# Fitting an antibody Fv to a DUF5340 domain-containing protein

The target, a DUF5340 domain-containing protein from Cyanophyceae: MSAQQNSSLPVPLPSTIHYEVPLRILEQKTMKAIPIRGSQQQLVHELMVTLRKAVAQQKRLEETFEQAGLPIEHHWSVETIAGEKPSPPQ

The starting antibody Fv: VH: QVQLQQSGPEDVKPGASVKISCKASGYSVSSSDYLWNWVKQSPGKGLEWLAHIKYDGSAYYNPSLKSRATLTVDKSSSTVYLELRSLTSEDSSVYYCARSDQYSEILALDYWGQGTTVTVSS VL: DIVMTQTPSSLPVSLGDQASISCRSSQSVTDSDGDNYLEWYLQKPGQSPKLLIYKASNRFSGVPDRFSGSGSGTDFTLKISRVEAEDLGIYYCFQNYYLPPTFGAGTKLELK

Predicted complex (target, then binder):
Amino acid sequence: MSAQQNSSLPVPLPSTIHYEVPLRILEQKTMKAIPIRGSQQQLVHELMVTLRKAVAQQKRLEETFEQAGLPIEHHWSVETIAGEKPSPPQ
Amino acid sequence: QVQLQQSGPEDVKPGASVKISCKASGYSVSSSDYLWNWVKQSPGKGLEWLAHIKYDGSAYYNPSLKSRATLTVDKSSSTVYLELRSLTSEDSSVYYCARSDQYSEILALDYWGQGTTVTVSS
Amino acid sequence: DIVMTQTPSSLPVSLGDQASISCRSSQSVTDSDGDNYLEWYLQKPGQSPKLLIYKASNRFSGVPDRFSGSGSGTDFTLKISRVEAEDLGIYYCFQNYYLPPTFGAGTKLELK
Repeated sequence: MSAQQNSSLPVPLPSTIHYEVPLRILEQKTMKAIPIRGSQQQLVHELMVTLRKAVAQQKRLEETFEQAGLPIEHHWSVETIAGEKPSPPQ
Repeated sequence: QVQLQQSGPEDVKPGASVKISCKASGYSVSSSDYLWNWVKQSPGKGLEWLAHIKYDGSAYYNPSLKSRATLTVDKSSSTVYLELRSLTSEDSSVYYCARSDQYSEILALDYWGQGTTVTVSS
Repeated sequence: DIVMTQTPSSLPVSLGDQASISCRSSQSVTDSDGDNYLEWYLQKPGQSPKLLIYKASNRFSGVPDRFSGSGSGTDFTLKISRVEAEDLGIYYCFQNYYLPPTFGAGTKLELK
């Protein structure tokens, strides 16, 4: 089965930091600002669970690219400046 | 190989404080993936989860501690600390540290320290 | 806090017996995707607890296949198909969905 992409170009992916920043806000700020036994606490908890699962899923996805010998590149924005190559992850 | 090495036994008097260490080897405590958990085991009550801390110092405490505990992380030595204050005889227990990876499929306490016995007696 | 109720508190067995341990939670520990945040730990005398089962039914690395976990929602079971001497000790279930996470009171697996 031939690949749809050239194998020499890295696969662009978001950084897991994009999921972790909102997760840290929920953990460190939001949970402290709401009533302990209020109805919002469960909703915030479920949102944190969802974000943790998203990070876990991307870690698994990155492992499959690594196992297949496909290099990855973390992109920090959707926008690419015309005439420039995507930046490698920092 | 991952290993968690805890500090030795503590014999203290009521009202005192104790600070227990848990040193991780085989990886750094600075990773955002890991939660460093503390678990208490007392005779007749089994196991009680106490608290966890992340590498950035953010922690969650079981309300049963009634604000008597503080967790800290020393990143340079890969060591997590549990400080317990205002000790009573009910705090006489074995205290374990344990690791979990919040982003792993396992999401469980996969590595445990050997335990630290704290004895509170007059 | 979520109460985890284990039965029985003590389970006398002969080597080679099948053993079954029940764990019930006061609220569901299953998320909207169907993941069960229920773990089983074994503590042998003089040792730290060791992870056996995570997410109700998955064996941790190195755990023999005679251990199996099942259940969802509020009702969970750990089975040992043929008890060996190394299996003796105290079994704890643990929910890790709600904060604070909570252990059951334990089930002591011991020889008759």

The site is helical. One stretch of the target presents Glu20, Leu23, Arg24, Glu27, Gln28 and Met31; another runs from Gln41 to Lys59, with Val49 and Val55 among many polar and charged residues. Binder residues are marked VH or VL, and all others belong to the target. Numbering is sequential along each chain.

Every structure and effect described here is computed rather than measured. Each design is built on, and compared with, the best so far, called the current lead.

## The VH CDR3 loop

If you swap VH serine 58 to threonine, VH glutamine 102 to lysine and VH tyrosine 103 to arginine, what outcome would you anticipate? A decline in predicted binding.

In the starting design, VH Tyr103 rests against Glu20, Leu23, Arg52, Val55 and Lys59, VH Gln102 hydrogen-bonds to Arg52, and VH Ser58 grazes Gln28. The variant cannot be placed reliably, so its contacts are unknown. Adding positive charges near Arg52 and Lys59 is a plausible cause.

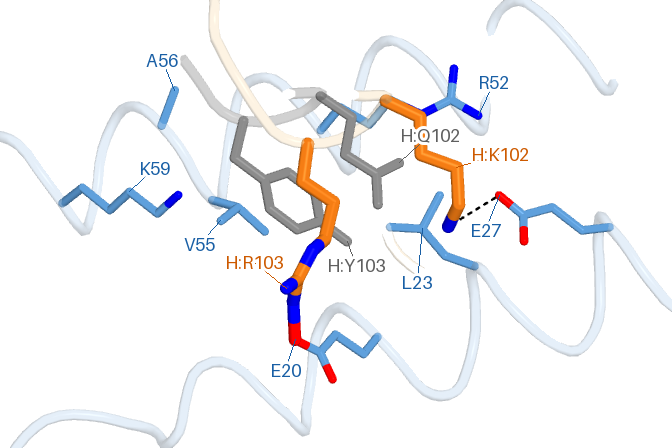
VH tyrosine 103 to arginine and glutamine 102 to lysine near target Glu20, Arg52 and Lys59, with old side chains gray, new ones orange and target residues blue. Each close-up shows one of several predicted models, with close polar atoms joined by dashes; the text goes by what most predictions agree on, which may be fewer bonds.

Does swapping VH tyrosine 103 to tryptophan and VL aspartate 35 to proline enhance binding? No, predicted binding falls sharply, and the starting design remains the current lead.

Again, there is no trustworthy pose. Proline cannot make the salt bridge from VL Asp35 to Lys53 and may distort VL CDR1, while tryptophan needs more room than tyrosine. This design cannot separate those effects.

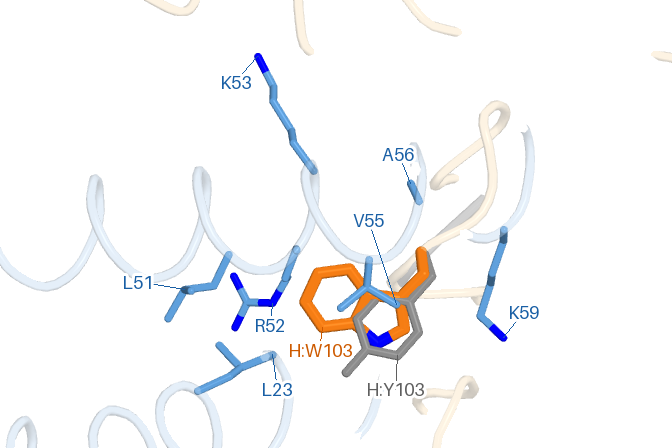
VH tyrosine 103 to tryptophan, laid onto the earlier design's pose, near target Leu23, Arg52, Val55 and Lys59.

## Around target Arg24 and Glu27

Compared with the current lead, does a design with VH lysine 54 to tyrosine, VH alanine 108 to glycine and VL leucine 99 to glutamine bind better? Yes, predicted binding improves, and all three swaps carry forward.

In CDR2, VH Lys54 forms a salt bridge with Glu27. VH Tyr54 replaces it with a hydrogen bond and lays its ring against Arg24 and Glu27. VL Gln99, where leucine has no stable contact, lies against Glu27 and His45 and hydrogen-bonds to both, the latter through backbone. VH 108 makes no lasting contact either way.

Elsewhere, VH Ser32 gains a hydrogen bond to Glu20 and VH His52 and VH Tyr60 engage Glu27, though VH Tyr103 leaves Leu23. Surrounding Glu27 may be worth more than the lost salt bridge, but no swap can take sole credit.

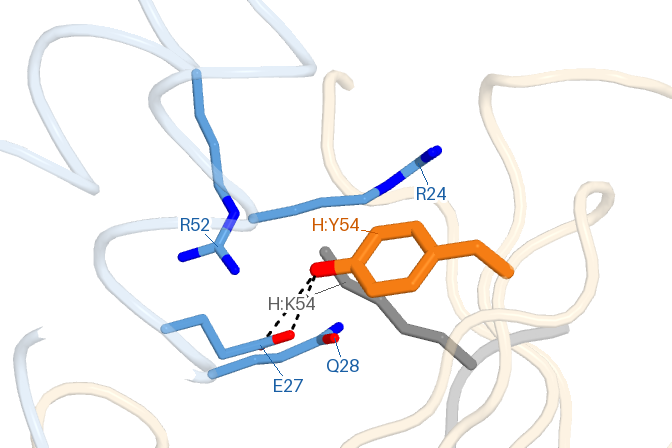
VH lysine 54 to tyrosine near target Arg24, Glu27, Gln28 and Arg52.

What verdict would you give VH tyrosine 54 to aspartate? Unfavourable: modelled binding goes down.

Aspartate gains a salt bridge to Arg24 but gives up the ring's packing and the hydrogen bond to Glu27. Hydrogen bonds from VH Tyr103 to Glu20 and VL Gln99 to His45 also vanish. Beside two oppositely charged target residues, a neutral, polar ring seems to fit better than either charge.

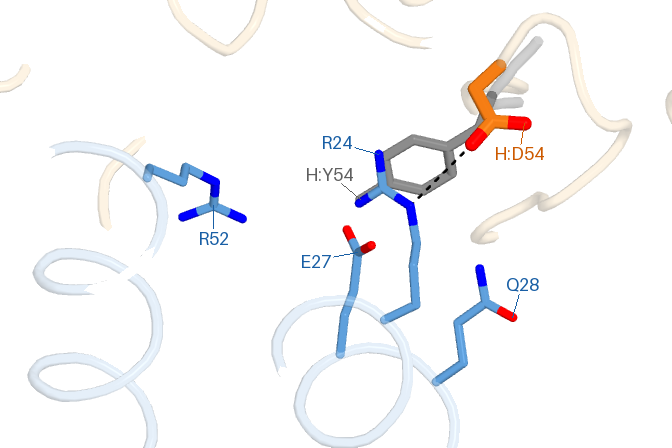
VH tyrosine 54 to aspartate near target Arg24 and Glu27.

## The VL loops

Suppose VH tyrosine 60 to alanine and VL tyrosine 97 to arginine are introduced. What happens to binding? It is predicted to weaken.

VH Ala60 still touches Glu27, as the tyrosine does. In CDR3, VL Arg97 keeps a backbone hydrogen bond to His45 and turns the hydrogen bond to Glu46 into a salt bridge, but leaves Val49. VL Ser32 loses its hydrogen bonds to Glu46, and VH Tyr103 its bond to Glu20. The salt bridge and a new backbone bond between VH Ala59 and Gln28 apparently fail to compensate.

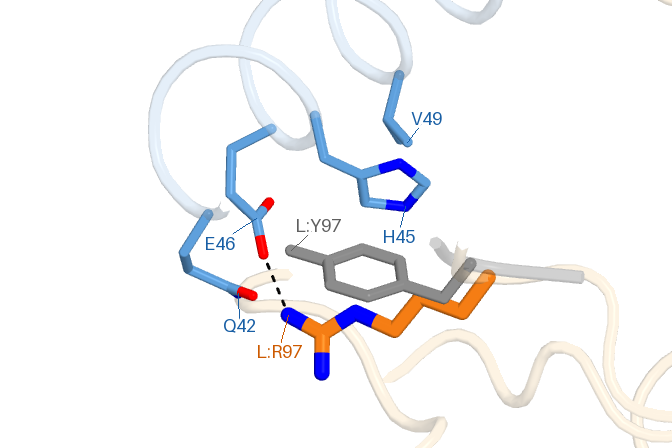
VL tyrosine 97 to arginine near target His45, Glu46 and Val49.

What would you anticipate from VH leucine 107 to proline with VL tyrosine 97 to phenylalanine? A predicted improvement, and both swaps join the current lead.

VL Phe97 gives up the hydrogen bonds to His45 and Glu46 and sits against His45 and Val49. This patch may reward nonpolar contact more than a hydroxyl, which must shed water to bind. VH 107 has no stable target contact before or after, but proline could contribute by stiffening VH CDR3.

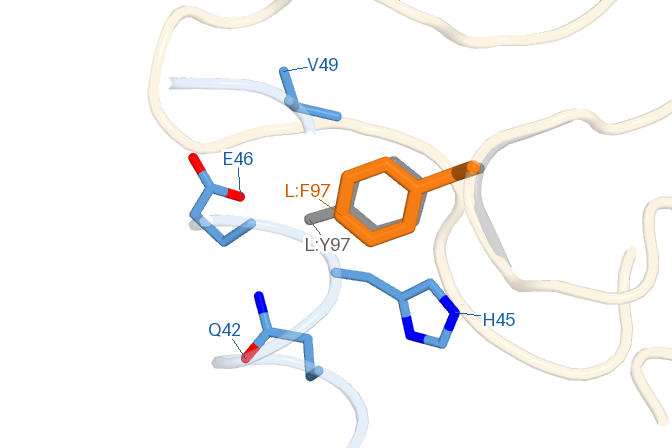
VL tyrosine 97 to phenylalanine near target His45, Glu46 and Val49.

Is binding enhanced by VH aspartate 33 to threonine, VH glutamine 102 to phenylalanine and VL tyrosine 98 to histidine? No, it is predicted to be much weaker.

In the current lead, VH Asp33 in CDR1 pairs with Lys59, VL Tyr98 leans on Gln42 and His45, and VH Gln102 only brushes Leu23 and Arg52. Losing the charge and shrinking the VL ring could both hurt, but the variant's placement is too uncertain to tell.

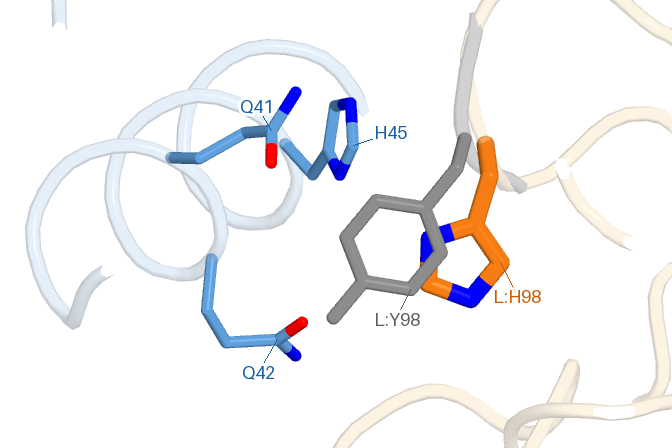
VL tyrosine 98 to histidine near target Gln41, Gln42 and His45.

Does VL proline 101 to lysine improve on the current lead? Yes, computed binding improves, and the swap is kept.

Neither residue makes a stable target contact, so direct contacts do not explain the gain. Elsewhere, VH Tyr60 reaches Met31 and VL Gln99 stops packing against His45, which suggests an indirect adjustment of the loops.

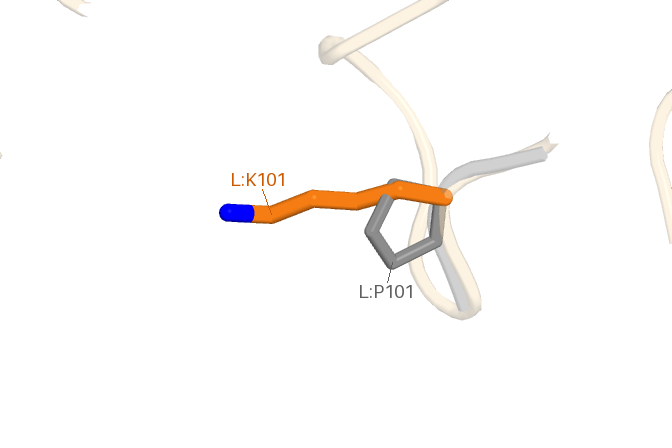
VL proline 101 to lysine, with no target residue close enough to draw.

How would you judge VL tyrosine 37 to glutamate? Unfavourably, since predicted binding drops.

This CDR1 tyrosine covers Val49, whereas glutamate only skims Val49 and Lys53. It forms no salt bridge with the lysine, so the swap probably sacrifices hydrophobic contact for little return.

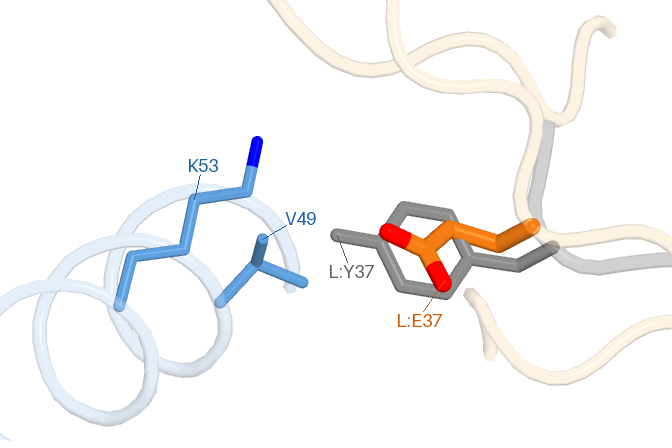
VL tyrosine 37 to glutamate near target Val49 and Lys53.

## Around target Glu20, Glu27 and Glu46

Suppose the swaps are VH serine 32 to methionine, VH tyrosine 54 to phenylalanine and VH serine 58 to glutamine. What follows? Binding is expected to weaken.

Each removes a hydroxyl and a hydrogen bond, to Glu20, Glu27 and Arg24 respectively. VH Phe54 keeps the ring packing, but VH Met32 merely grazes Thr16, Ile17 and Glu20, and VH Gln58 brushes Arg24 and Gln28. The lost bonds probably matter, though their shares are unknown.

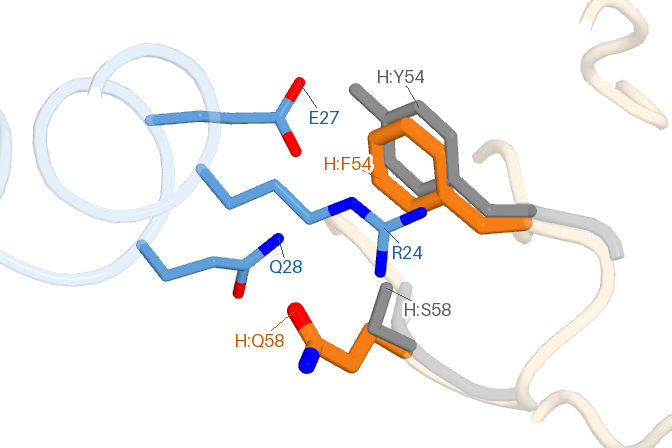
VH tyrosine 54 to phenylalanine and serine 58 to glutamine near target Arg24, Glu27 and Gln28.

If you try VH serine 32 to aspartate with VL phenylalanine 97 to tyrosine, what do you expect? A large decline in predicted binding.

VH Asp32 loses the serine's hydrogen bond to Glu20, perhaps because the two acids repel. VL Tyr97 hydrogen-bonds to Glu46 and keeps Val49, but lacks the phenylalanine's packing against His45 and Glu46. Either swap could be responsible.

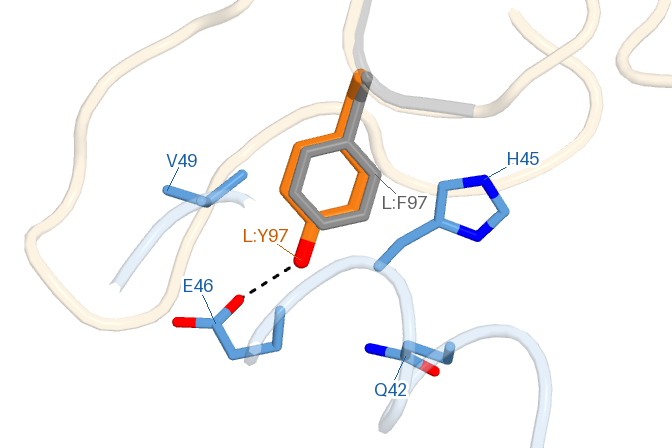
VL phenylalanine 97 to tyrosine near target His45, Glu46 and Val49.

Does pairing VH glutamine 102 to lysine with VL phenylalanine 97 to tyrosine enhance binding? No, modelled binding is greatly reduced.

Unlike the loosely engaged glutamine, VH Lys102 forms a salt bridge with Glu20, but it also approaches the positive Arg24. VL Tyr97 again trades packing for a hydrogen bond, and VH Tyr60 leaves Met31. The swap shared with the previous design is a suspect, although neither design isolates it.

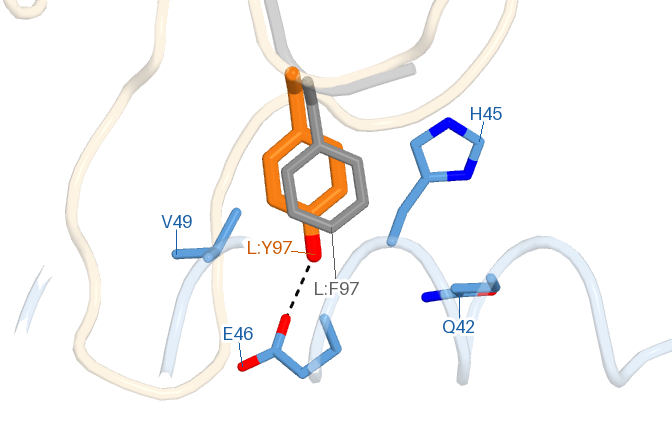
VL phenylalanine 97 to tyrosine beside target Gln42, His45, Glu46 and Val49.

## Around target Arg24, Lys53 and Lys59

Against the current lead, do VH aspartate 56 to glutamate and VH tyrosine 103 to tryptophan improve binding? No, predicted binding is on a par, and neither swap is kept.

VH Glu56 preserves the salt bridge to Arg24 and adds packing. VH Trp103 retains Arg52, Val55 and Lys59, exchanging a hydrogen bond to Glu20 for packing against Glu20 and Leu23. Extra VH CDR2 contacts bring no net gain. Tryptophan's acceptability here points to VL Pro35 as the likelier problem in the earlier pairing, though the backgrounds differ.

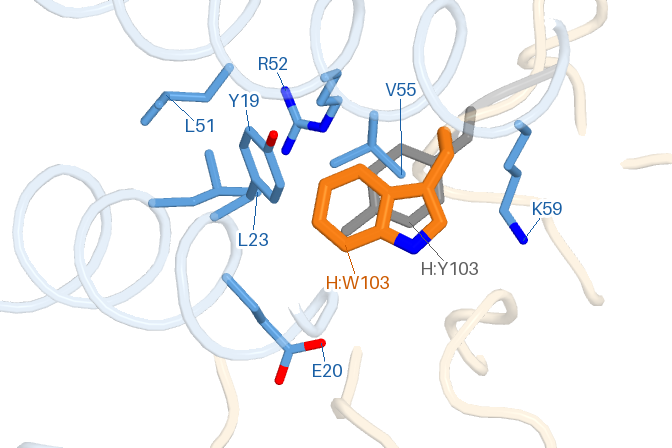
VH tyrosine 103 to tryptophan near target Glu20, Leu23, Arg52, Val55 and Lys59.

What is your verdict on VH aspartate 33 to threonine, VH tyrosine 103 to phenylalanine and VL phenylalanine 97 to histidine? Strongly unfavourable for predicted binding.

VH Thr33 loses the salt bridge to Lys59. VH Phe103 picks up Leu23 but leaves Lys59 and loses the hydrogen bond to Glu20. The more polar VL His97 scarcely reaches His45, Glu46 or Val49. VH Ser58 also loses its bond to Arg24, and VH Tyr60 its contact with Met31. Several patches loosening together may explain the size of the fall.

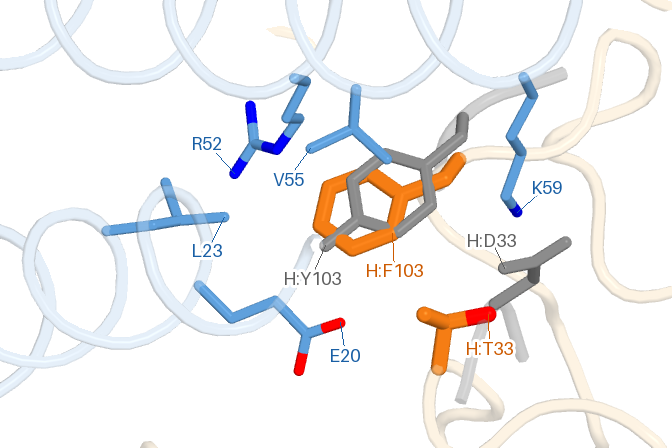
VH tyrosine 103 to phenylalanine and aspartate 33 to threonine near target Glu20, Arg52 and Lys59.

Suppose aspartate 33 to glutamate is introduced in both VH and VL. What happens? Predicted binding changes little, and the current lead stays.

The VH acid still pairs with Lys59 and the VL acid with Lys53. These flexible lysines seem to accommodate a longer partner as long as its charge is preserved.

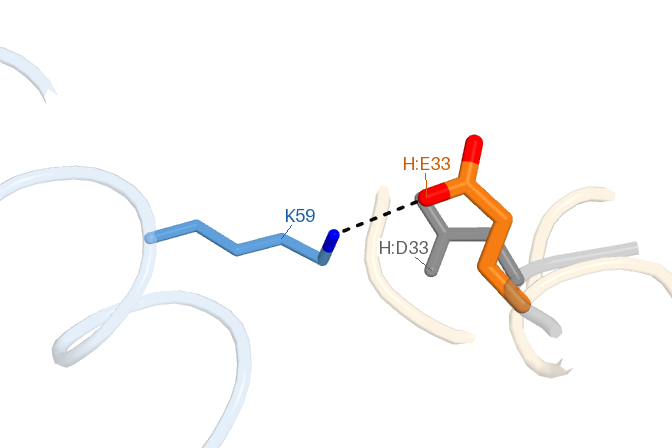
VH aspartate 33 to glutamate near target Lys59.

What would you anticipate from VH tyrosine 54 to phenylalanine with VL serine 32 to threonine? A decline in computed binding.

VL Thr32 keeps the serine's hydrogen bonds to Glu46 and adds packing. VH Phe54 still touches Glu27 but loses the hydrogen bond to it and the contact with Arg24. Bonds from VH Ser58 to Arg24 and VH Tyr103 to Glu20 also disappear. The missing tyrosine hydroxyl is the likelier cause, consistent with the other VH Phe54 design.

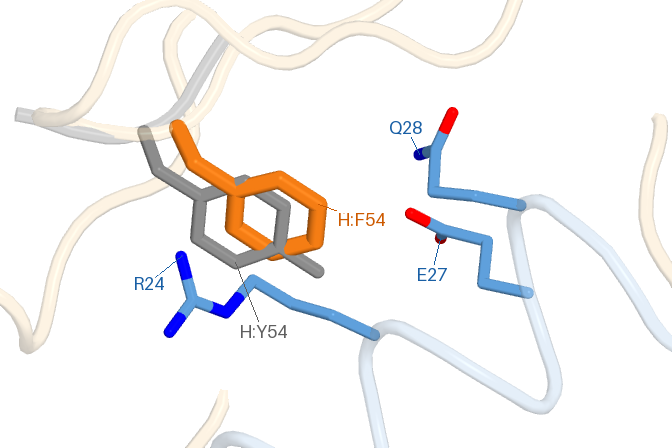
VH tyrosine 54 to phenylalanine near target Arg24, Glu27 and Gln28.

## The whole interface

The best design overall is the one completed by VL proline 101 to lysine: VH: QVQLQQSGPEDVKPGASVKISCKASGYSVSSSDYLWNWVKQSPGKGLEWLAHIYYDGSAYYNPSLKSRATLTVDKSSSTVYLELRSLTSEDSSVYYCARSDQYSEIPGLDYWGQGTTVTVSS VL: DIVMTQTPSSLPVSLGDQASISCRSSQSVTDSDGDNYLEWYLQKPGQSPKLLIYKASNRFSGVPDRFSGSGSGTDFTLKISRVEAEDLGIYYCFQNFYQPKTFGAGTKLELK

It carries VH Tyr54, Pro107 and Gly108 with VL Phe97, Gln99 and Lys101. It is predicted to bind far better than the start, with a confidently modelled interface.

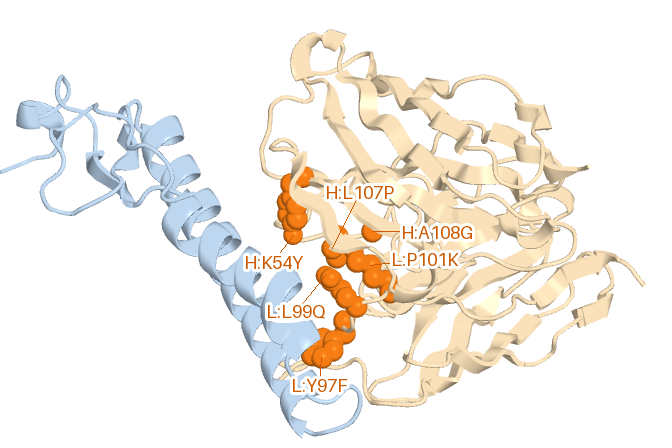
The whole final complex, with the target pale blue, the binder pale orange and side chains that differ from the start as orange spheres.

The predictions favour aromatic rings matched to their surroundings. Tyrosine suits VH 54, where it covers Arg24 and joins VH His52 and VL Gln99 in hydrogen-bonding to Glu27. Phenylalanine appears best at VL 97, against His45, Glu46 and Val49, although that evidence comes from combined swaps. VL Tyr37 also covers Val49, and VH 103 accepts tyrosine or tryptophan against Arg52, Val55 and Lys59.

Around these rings, the predictions favour acids facing the target's bases: VH 33 for Lys59, VH 56 for Arg24, and VL 31, 33 and 35 for Lys53. Small hydroxyl side chains suit VH 32 and VH 58, and lysine at VL 101 helps without a stable target contact.

They disfavour replacing interface rings with charged side chains, even when a salt bridge results, as well as designs that strip out the acids facing Lys53 and Lys59 or the VH hydroxyls that reach Glu20, Arg24 and Glu27.